Redesigning a nanobody against a helix-turn-helix protein

The target is a helix-turn-helix domain protein from an unclassified Pelotomaculum, a member of a fold family best known for binding DNA. The binder is a nanobody of 117 residues, numbered here straight along the chain. Every structure and every verdict below is computed from predicted complexes, and none has been measured at the bench.

Target sequence: MPERAILKKHREKLGLTQQQVADIASINIRQYQRFESGERRISGTSFRIGAAIADILELDVHELVYNHTVEAYLKEKKEMERLKNQSEEE

Starting nanobody: EVQLVESGGGLVQPGGSLRLSCAASGGTSSLSLVGWFRQAPGKEREFVAAINWAFGGTAYADSVKGRFTISADNSKNTAYLQMNSLKPEDTAVYYCAKFSGGGGSDWGQGTLVTVSS

Modelled complex:
């Protein structure tokens, strides 16, 4: 599950709107929407904003950043094995 | 580890006011990111209000905007929900939660608010 979908799933589980998450995190709603659209990753923002969003949405920042990165890598590697192995990015 | 204890619930008439408190004890963190949720019988838990002391953000559910005010006093490890102009629809068990990024939040046991004539 991509990060944007995890953010959305956890937000909806808590019954929060995107505006409410943005308000609690003290960011503009457009800034928050970039995370749920996939235009931006939690790992690509300031630590304070990323930590706040993870806290609000009941997400483990370590699991969010590292486990999904590993899942994306494994999924890409599996697809590459179907088409024959190619060089990979880390 | 962290215990959250809600208080201030009770029976109140429509149009009345109540102030809920959420006192934190144990654990090592302040109430820097805290919220209130409520659950009426037969309904799903819903968000009420939240405050972020670290960055100064607040948010409210549309159903309570202008009537409820969340605040916190970090020196007392206590969060407050001032509830004004109460309606029968506000009847619920109110829970406070300390948001933490460890894959879950800490929750209190709840305090019952009944709005009835």
């Amino acid at each position: 599950m991509p990060e944007r979908a995890i953010l959305k799933k956890h937000r909806e589980k808590l019954g929060l709107t995107q505006q409410q998450v943005a308000d609690i995190a003290s960011i503009n709603i457009r800034q928050y929407q970039r995370f749920e659209s996939g235009e931006r990753r939690i790992s690509g923002t300031s630590f304070r904003i990323g930590a706040a969003i993870a806290d609000i949405l009941e997400l483990d920042v370590h699991e969010l950043v590292y486990n999904h990165t590993v899942e994306a890598y494994l999924k890409e590697k599996k697809e590459m094995e179907r088409l024959k192995n190619q060089s990979e990015e880390e | 580890e962290v215990q959250l204890v809600e208080s201030g619930g009770g029976l109140v008439q429509p149009g009345g006011s109540l102030r809920l408190s959420c006192a934190a004890s144990g654990g090592t963190s302040s109430l820097s990111l805290v919220g209130w949720f409520r659950q009426a019988p037969g309904k799903e838990r819903e968000f009420v209000a939240a405050i972020n002391w670290a960055f100064g953000g607040t948010a409210y559910a549309d159903s309570v905007k202008g009537r409820f005010t969340i605040s916190a006093d970090n020196s007392k490890n206590t969060a407050y929900l001032q509830m004004n102009s109460l309606k029968p629809e506000d009847t619920a068990v109110y829970y406070c939660a300390k948001f933490s990024g460890g894959g879950g939040s800490d929750w209190g046991q709840g305090t019952l608010v009944t709005v009835s004539s």

The starting nanobody, which is the first template, lies across a mostly helical face of the target. Its CDR2 covers the middle. There the binder's A50, N52 and A59 sit against the target's I24, F55 rests on the target's R48 and A52, and the backbones of F55 and G57 hydrogen-bond to the target's S26. On one side, the binder's framework residues F37, F47 and Y60 reach the target's L14, L16 and Q20. On the other, L33 of CDR1 and F99 of CDR3 meet the target's I56, with L33 also against D55, while the binder's G101 and S105 work near D55, E58 and D60. The target therefore offers a few greasy side chains, chiefly I24 and I56, bordered by acidic ones.

1. The first mutant carries S30N in CDR1 and T58I in CDR2. In the template, S30 has no lasting contact with the target, and T58 only grazes the target's D23 and I24. The modelled interface improves, so both substitutions enter the template. The contacts do not say why: N30 still touches nothing, I58 grazes D23 alone, and the binder's F37 even loses its hold on the target's L14.

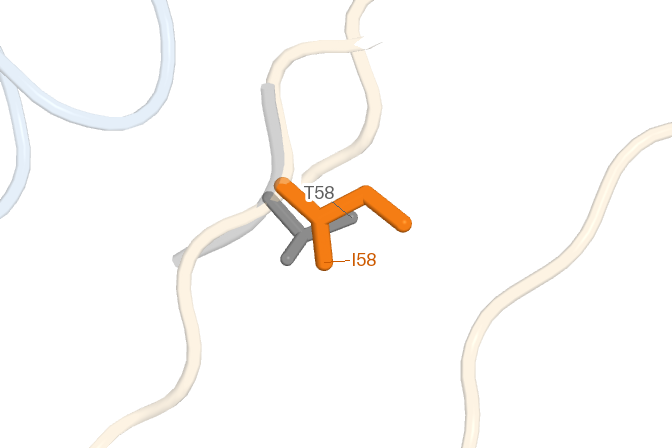
Close-up of T58I, with the old side chain in gray and the new one in orange; no target residue, which would be blue, is close enough to be drawn. These views use one predicted model apiece and draw its polar contacts as dashes; some don't hold up in repeat predictions, and the text doesn't count them.

2. The next mutant combines G57Y in CDR2 with S100T, G101L and G102L in CDR3. In the template, the backbone of G57 hydrogen-bonds to the target's S26, S100 and G101 lightly touch D55, and G102 brushes L59 and D60. The modelled interface deteriorates sharply, and the template stands. The new complex is not predicted with enough confidence to read its contacts. Four larger side chains arrive at once, three of them replacing glycines, so crowding is a likely cause, though no single substitution can be blamed.

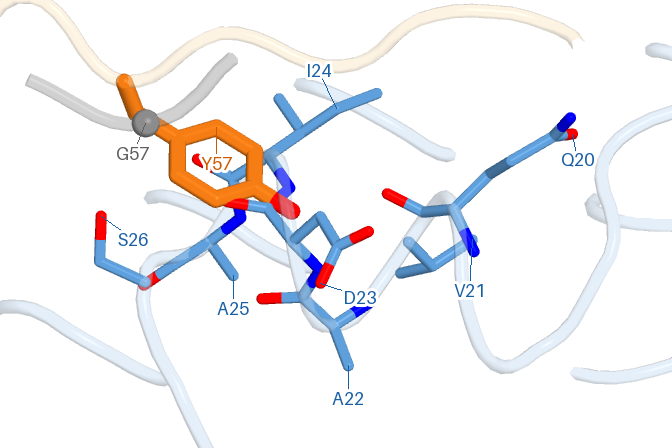
Close-up of G57Y, laid onto the earlier design's pose, near the target's I24, A25 and S26.

3. Here L33F in CDR1 joins A50S and I58N in CDR2. The template's L33 packs against the target's D55 and I56, A50 sits on I24, and I58 makes a glancing contact with D23. The modelled interface deteriorates by a wide margin, and the template is kept. With no reliable placement for the mutant, its contacts are unknown. Perhaps the bulkier phenylalanine fits poorly beside D55 and I56, but the three changes cannot be separated.

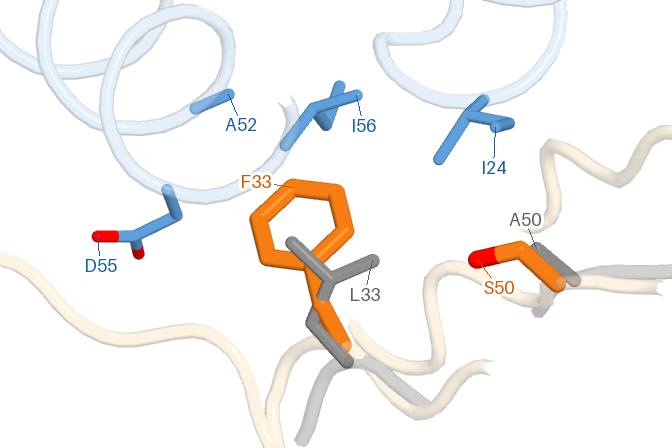
Close-up of L33F and A50S beside the target's I24, A52, D55 and I56.

4. This mutant has a single substitution, A54Y in CDR2. The template's A54 makes no lasting contact with the target. The modelled interface holds level, and the template does not change. Y54 finds no steady partner either, which fits the flat result: a large aromatic side chain that meets nothing has little to add.

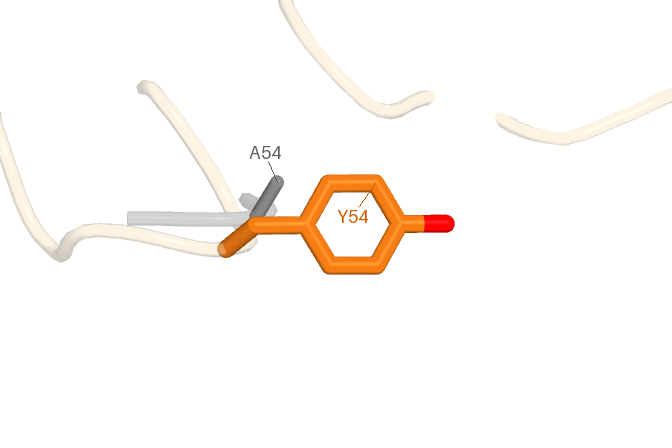
Close-up of A54Y, where no target residue is close enough to be drawn.

5. Two substitutions come together, L33K in CDR1 and G57Y in CDR2. The template's L33 packs against the target's D55 and I56, while the backbone of G57 hydrogen-bonds to S26. The modelled interface collapses, and the template survives intact. Again the prediction is too uncertain to show what the new residues touch. Tyrosine's bulk in place of glycine may be part of the trouble, but lysine at position 33 is an equally open suspect.

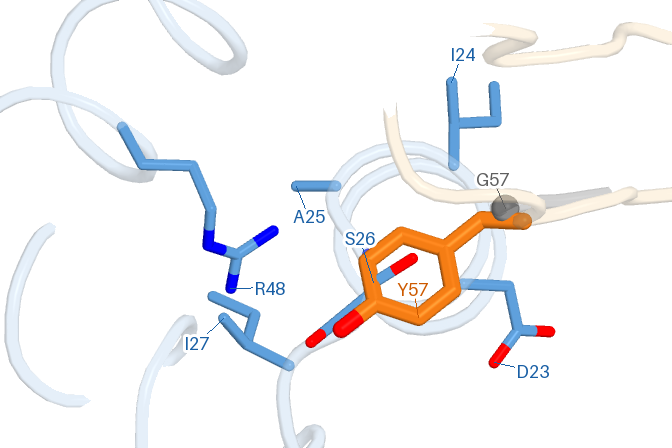
Close-up of G57Y, laid onto the earlier design's pose, near the target's I24, A25, S26 and R48.

6. S105K is the only substitution in this CDR3 mutant. The template's S105 hydrogen-bonds to the target's E58 and rests against it. The modelled interface is essentially unchanged, so the template remains. K105 does form a salt bridge with E58, as opposite charges should, and its side chain hydrogen-bonds to the backbone of the target's I56. Meanwhile the binder's F99 gains contact with D55, but L33 loses its contact with I56, a trade that may explain the even result.

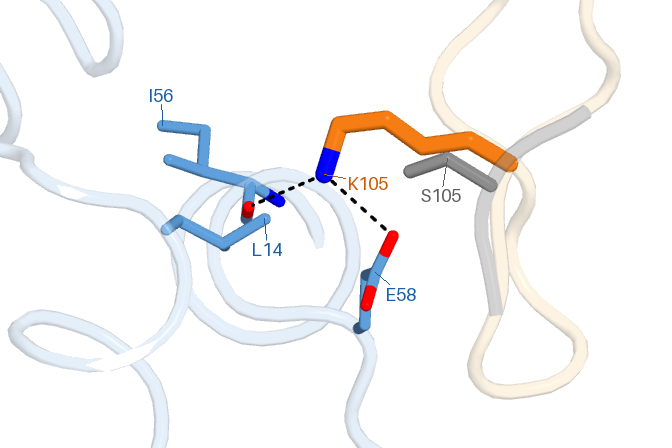
Close-up of S105K beside the target's L14, I56 and E58.

7. This mutant pairs A59L in CDR2 with F99S and G104I in CDR3. In the template, A59 nestles against the target's Q20 and I24, F99 packs on I56, and G104 lightly meets E58. The modelled interface deteriorates greatly, and the template is retained. No dependable pose emerges, so the fate of each contact is hidden. Leucine may be too large for the space alanine fills beside Q20 and I24, but the mutant does not isolate that effect.

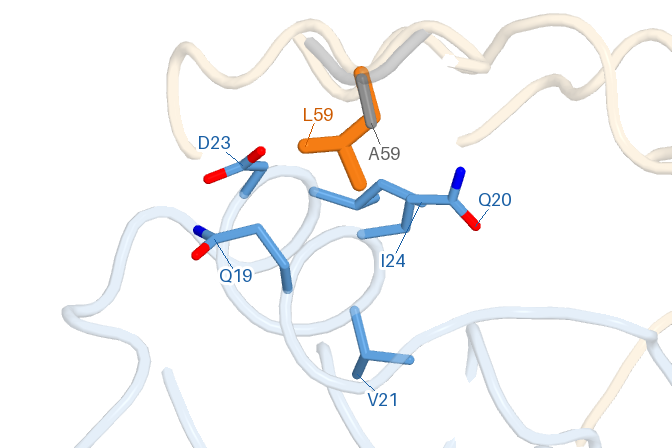
Close-up of A59L, laid onto the earlier design's pose, near the target's Q20, D23 and I24.

8. Three glycines change here: G56S and G57R in CDR2, and G102S in CDR3. The template's G56 skims the target's S26, the backbone of G57 hydrogen-bonds to that same S26, and G102 makes slight contact with L59 and D60. The modelled interface is far poorer than before, and the template carries on. The mutant's pose cannot be trusted. The long arginine at position 57 may crowd the approach to S26, yet the two serines changed at the same time.

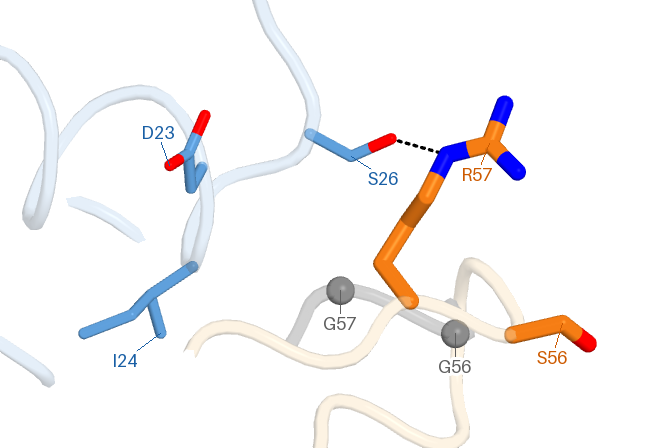
Close-up of G56S and G57R near the target's D23, I24 and S26.

9. L33F in CDR1 is now tried with S100K and G101Y in CDR3. The template's L33 packs on the target's D55 and I56, and both S100 and G101 sit lightly near D55. The modelled interface suffers a large deterioration, and the template is untouched. No confident arrangement is available to inspect. Two added aromatic rings near D55 may simply need more room than there is; if lysine's positive charge helps beside that acid, it does not rescue the combination.

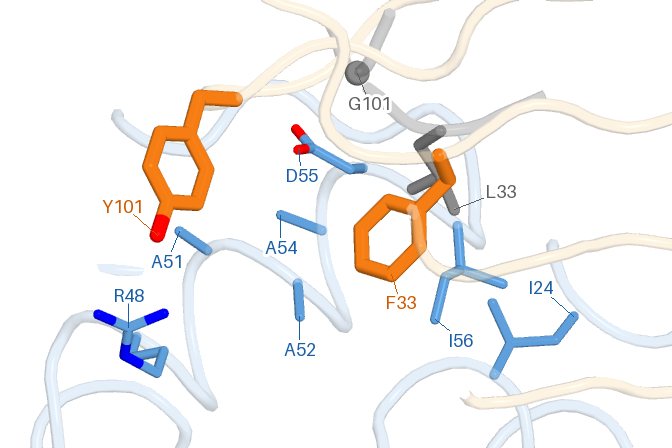
Close-up of L33F and G101Y beside the target's R48, A52, D55 and I56.

10. F99R, in CDR3, is tested alone. The template's F99 packs its aromatic ring on the target's I56. The modelled interface improves, and R99 joins the template. The arginine side chain hydrogen-bonds to the backbone of the target's D55 and I56, packs on D55 and E58, and forms a salt bridge with E58. A positive charge suits this acidic edge, which probably outweighs the lost aromatic packing. As the only substitution, F99R earns the credit for this predicted gain.

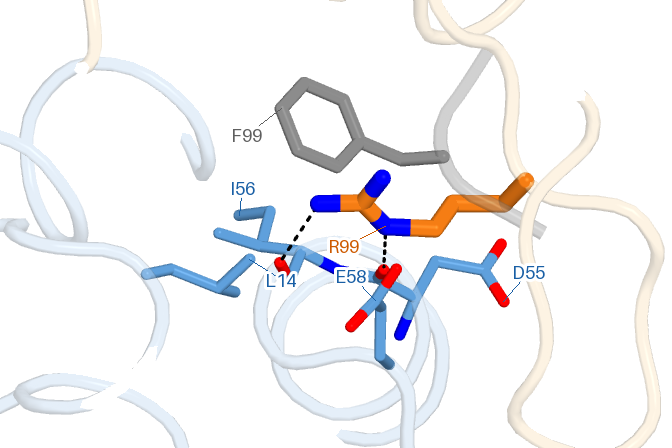
Close-up of F99R beside the target's L14, D55, I56 and E58.

11. Four substitutions arrive together: A50L and G57L in CDR2, G102A and G103L in CDR3. The template's A50 packs on the target's I24, the backbone of G57 hydrogen-bonds to S26, G102 grazes D60, and G103 lies lightly along E58, L59 and D60. The modelled interface deteriorates severely, leaving the template in place. The predicted pose is unreliable. Every change adds bulk, so steric crowding is the simplest inference, with its source unresolved.

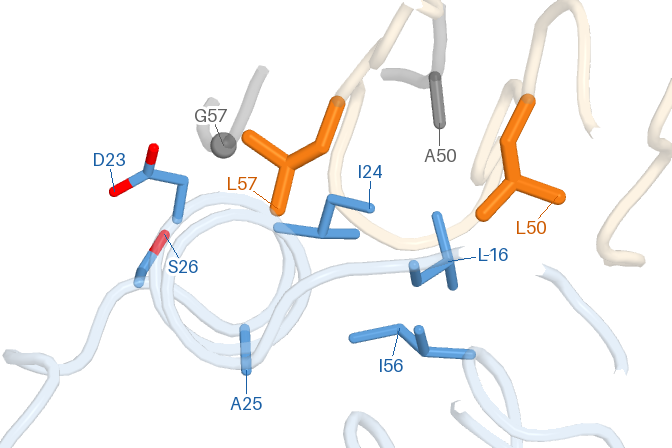
Close-up of A50L and G57L near the target's L16, I24, A25 and S26.

12. G103N and S105D alter CDR3. The template's G103 has slight contact with the target's E58, L59 and D60, while S105 hydrogen-bonds to E58. The modelled interface becomes much worse, and the template holds. N103 keeps no steady contact, and D105 places a negative charge close to the negative E58. Repulsion between the two acids is a reasonable suspect, though G103N may contribute.

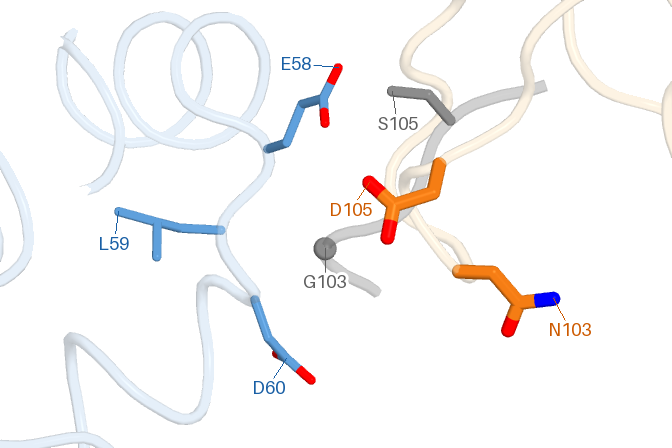
Close-up of G103N and S105D beside the target's E58, L59 and D60.

13. F55L in CDR2 is combined with G103Y in CDR3. The template's F55 packs on the target's R48 and A52, and its backbone hydrogen-bonds to S26; G103 loosely touches E58, L59 and D60. The modelled interface deteriorates, less drastically than in the previous mutant, and the template stays. L55 keeps the backbone bond and reaches A25 and R48 but loses A52, while Y103 holds nothing steadily. Leucine's smaller nonpolar surface may matter, but Y103 clouds the comparison.

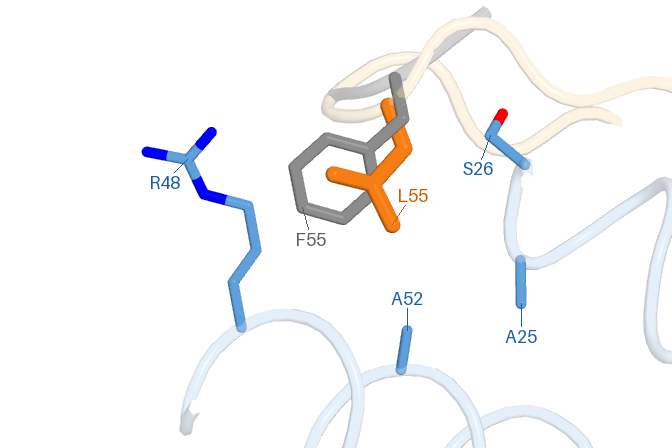
Close-up of F55L beside the target's A25, S26, R48 and A52.

14. This mutant has T28D and S29A in CDR1, with A54I and F55M in CDR2. In the template, T28, S29 and A54 lack steady contacts, whereas F55 packs on the target's R48 and A52 and uses its backbone to hydrogen-bond to S26. The modelled interface improves, and all four substitutions are carried forward. M55 now packs on A25, R48, I49 and A52, and the backbone of I54 hydrogen-bonds to R48. The backbone bonds from positions 55 and 57 to S26 drop out. Methionine's long, nonpolar side chain plausibly suits this patch, but the gain belongs to the group; D28 and A29 touch nothing.

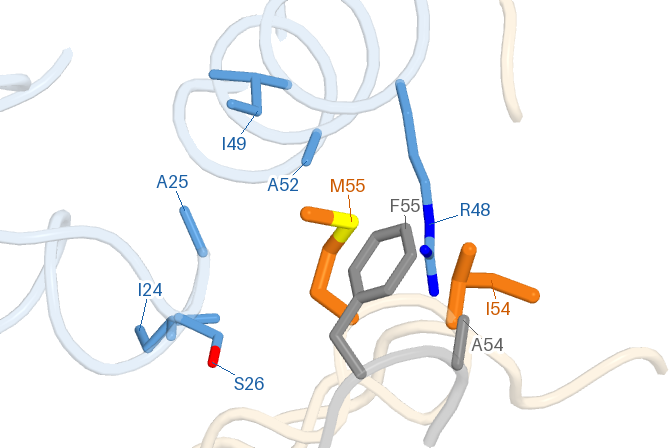
Close-up of A54I and F55M beside the target's A25, R48, I49 and A52.

15. L33H in CDR1 meets I54Q, M55L and G57L in CDR2. The template's L33 packs on the target's D55 and I56, the backbone of I54 hydrogen-bonds to R48, M55 covers A25, R48, I49 and A52, and G57 grazes D23, I24 and S26. The modelled interface deteriorates heavily, and the template is preserved. No new contact can be read with confidence. Leucine is shorter than methionine and may cover less of the patch, but three other changes share the suspicion.

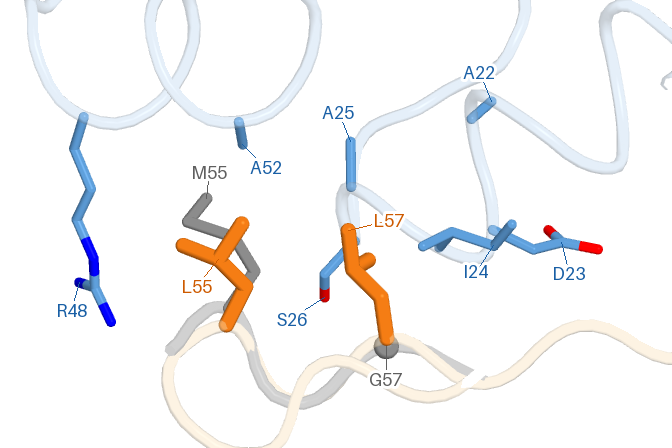
Close-up of M55L and G57L, laid onto the earlier design's pose, near the target's I24, S26, R48 and A52.

16. S32N in CDR1, G56S in CDR2 and S100R in CDR3 form the next mutant. None of the three template residues makes a steady contact with the target. The modelled interface improves, and the trio is adopted. The contacts offer little explanation: S56 just reaches S26, N32 and R100 remain without partners, and the binder's S105 keeps its hydrogen bond to E58 but no longer packs on it. G56S also appeared in the failed trio with G57R and G102S, so serine here is evidently tolerable in the right company.

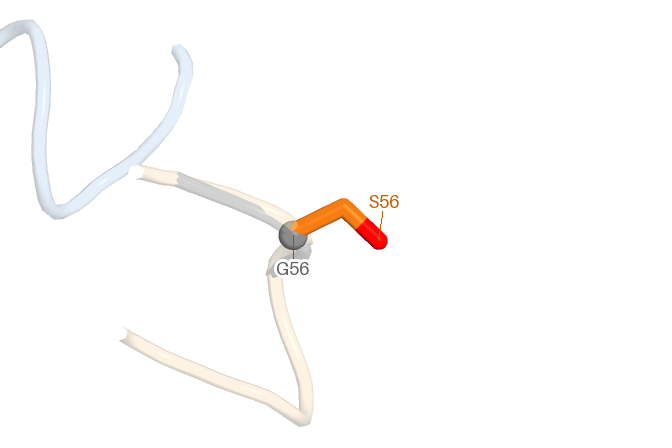
Close-up of G56S, where no target residue is close enough to be drawn.

This last mutant is the best design overall, with a modelled interface far better than that of the starting nanobody.

Final nanobody: EVQLVESGGGLVQPGGSLRLSCAASGGDANLNLVGWFRQAPGKEREFVAAINWIMSGIAYADSVKGRFTISADNSKNTAYLQMNSLKPEDTAVYYCAKRRGGGGSDWGQGTLVTVSS

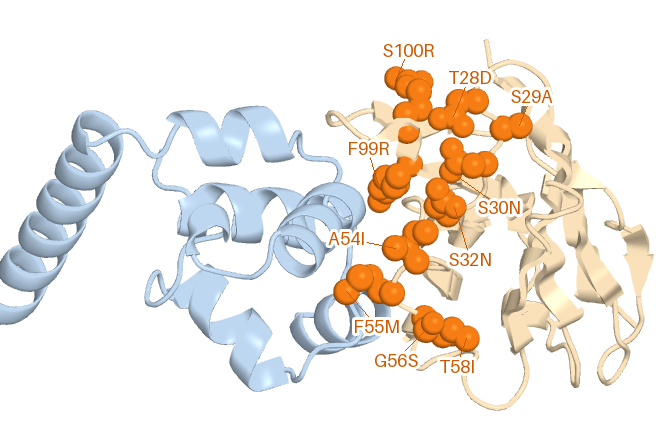
The whole final complex, with the target in pale blue, the binder in pale orange and the side chains that differ from the start as orange spheres.

What does this target want from a binder? The predictions favor a nonpolar CDR2 center with small neighbors. Alanines at binder positions 50 and 59 fit against the target's I24, with A59 also touching Q20, and every mutant that enlarged them fared far worse, always alongside other changes. At position 55, a long, flexible, nonpolar methionine covers A25, R48, I49 and A52; both mutants with leucine there lost ground, again in company. Glycine at 57 looks worth keeping, since tyrosine, arginine and leucine all appeared only in mutants that deteriorated badly.

At the other end, leucine at 33 is the safest predicted choice against D55 and I56: phenylalanine, lysine and histidine each featured in large losses, though never alone. Position 99 gives the clearest lesson, because arginine was tested by itself and improved the modelled interface beside D55 and E58. At 105, serine and lysine are predicted to serve about equally well, while an acid facing E58 is best avoided. The glycines from 101 to 104 are also best left alone, as every mutant that replaced one did worse, although none isolates the cause. Finally, some predicted gains came with substitutions that barely meet the target, and their reasons remain open.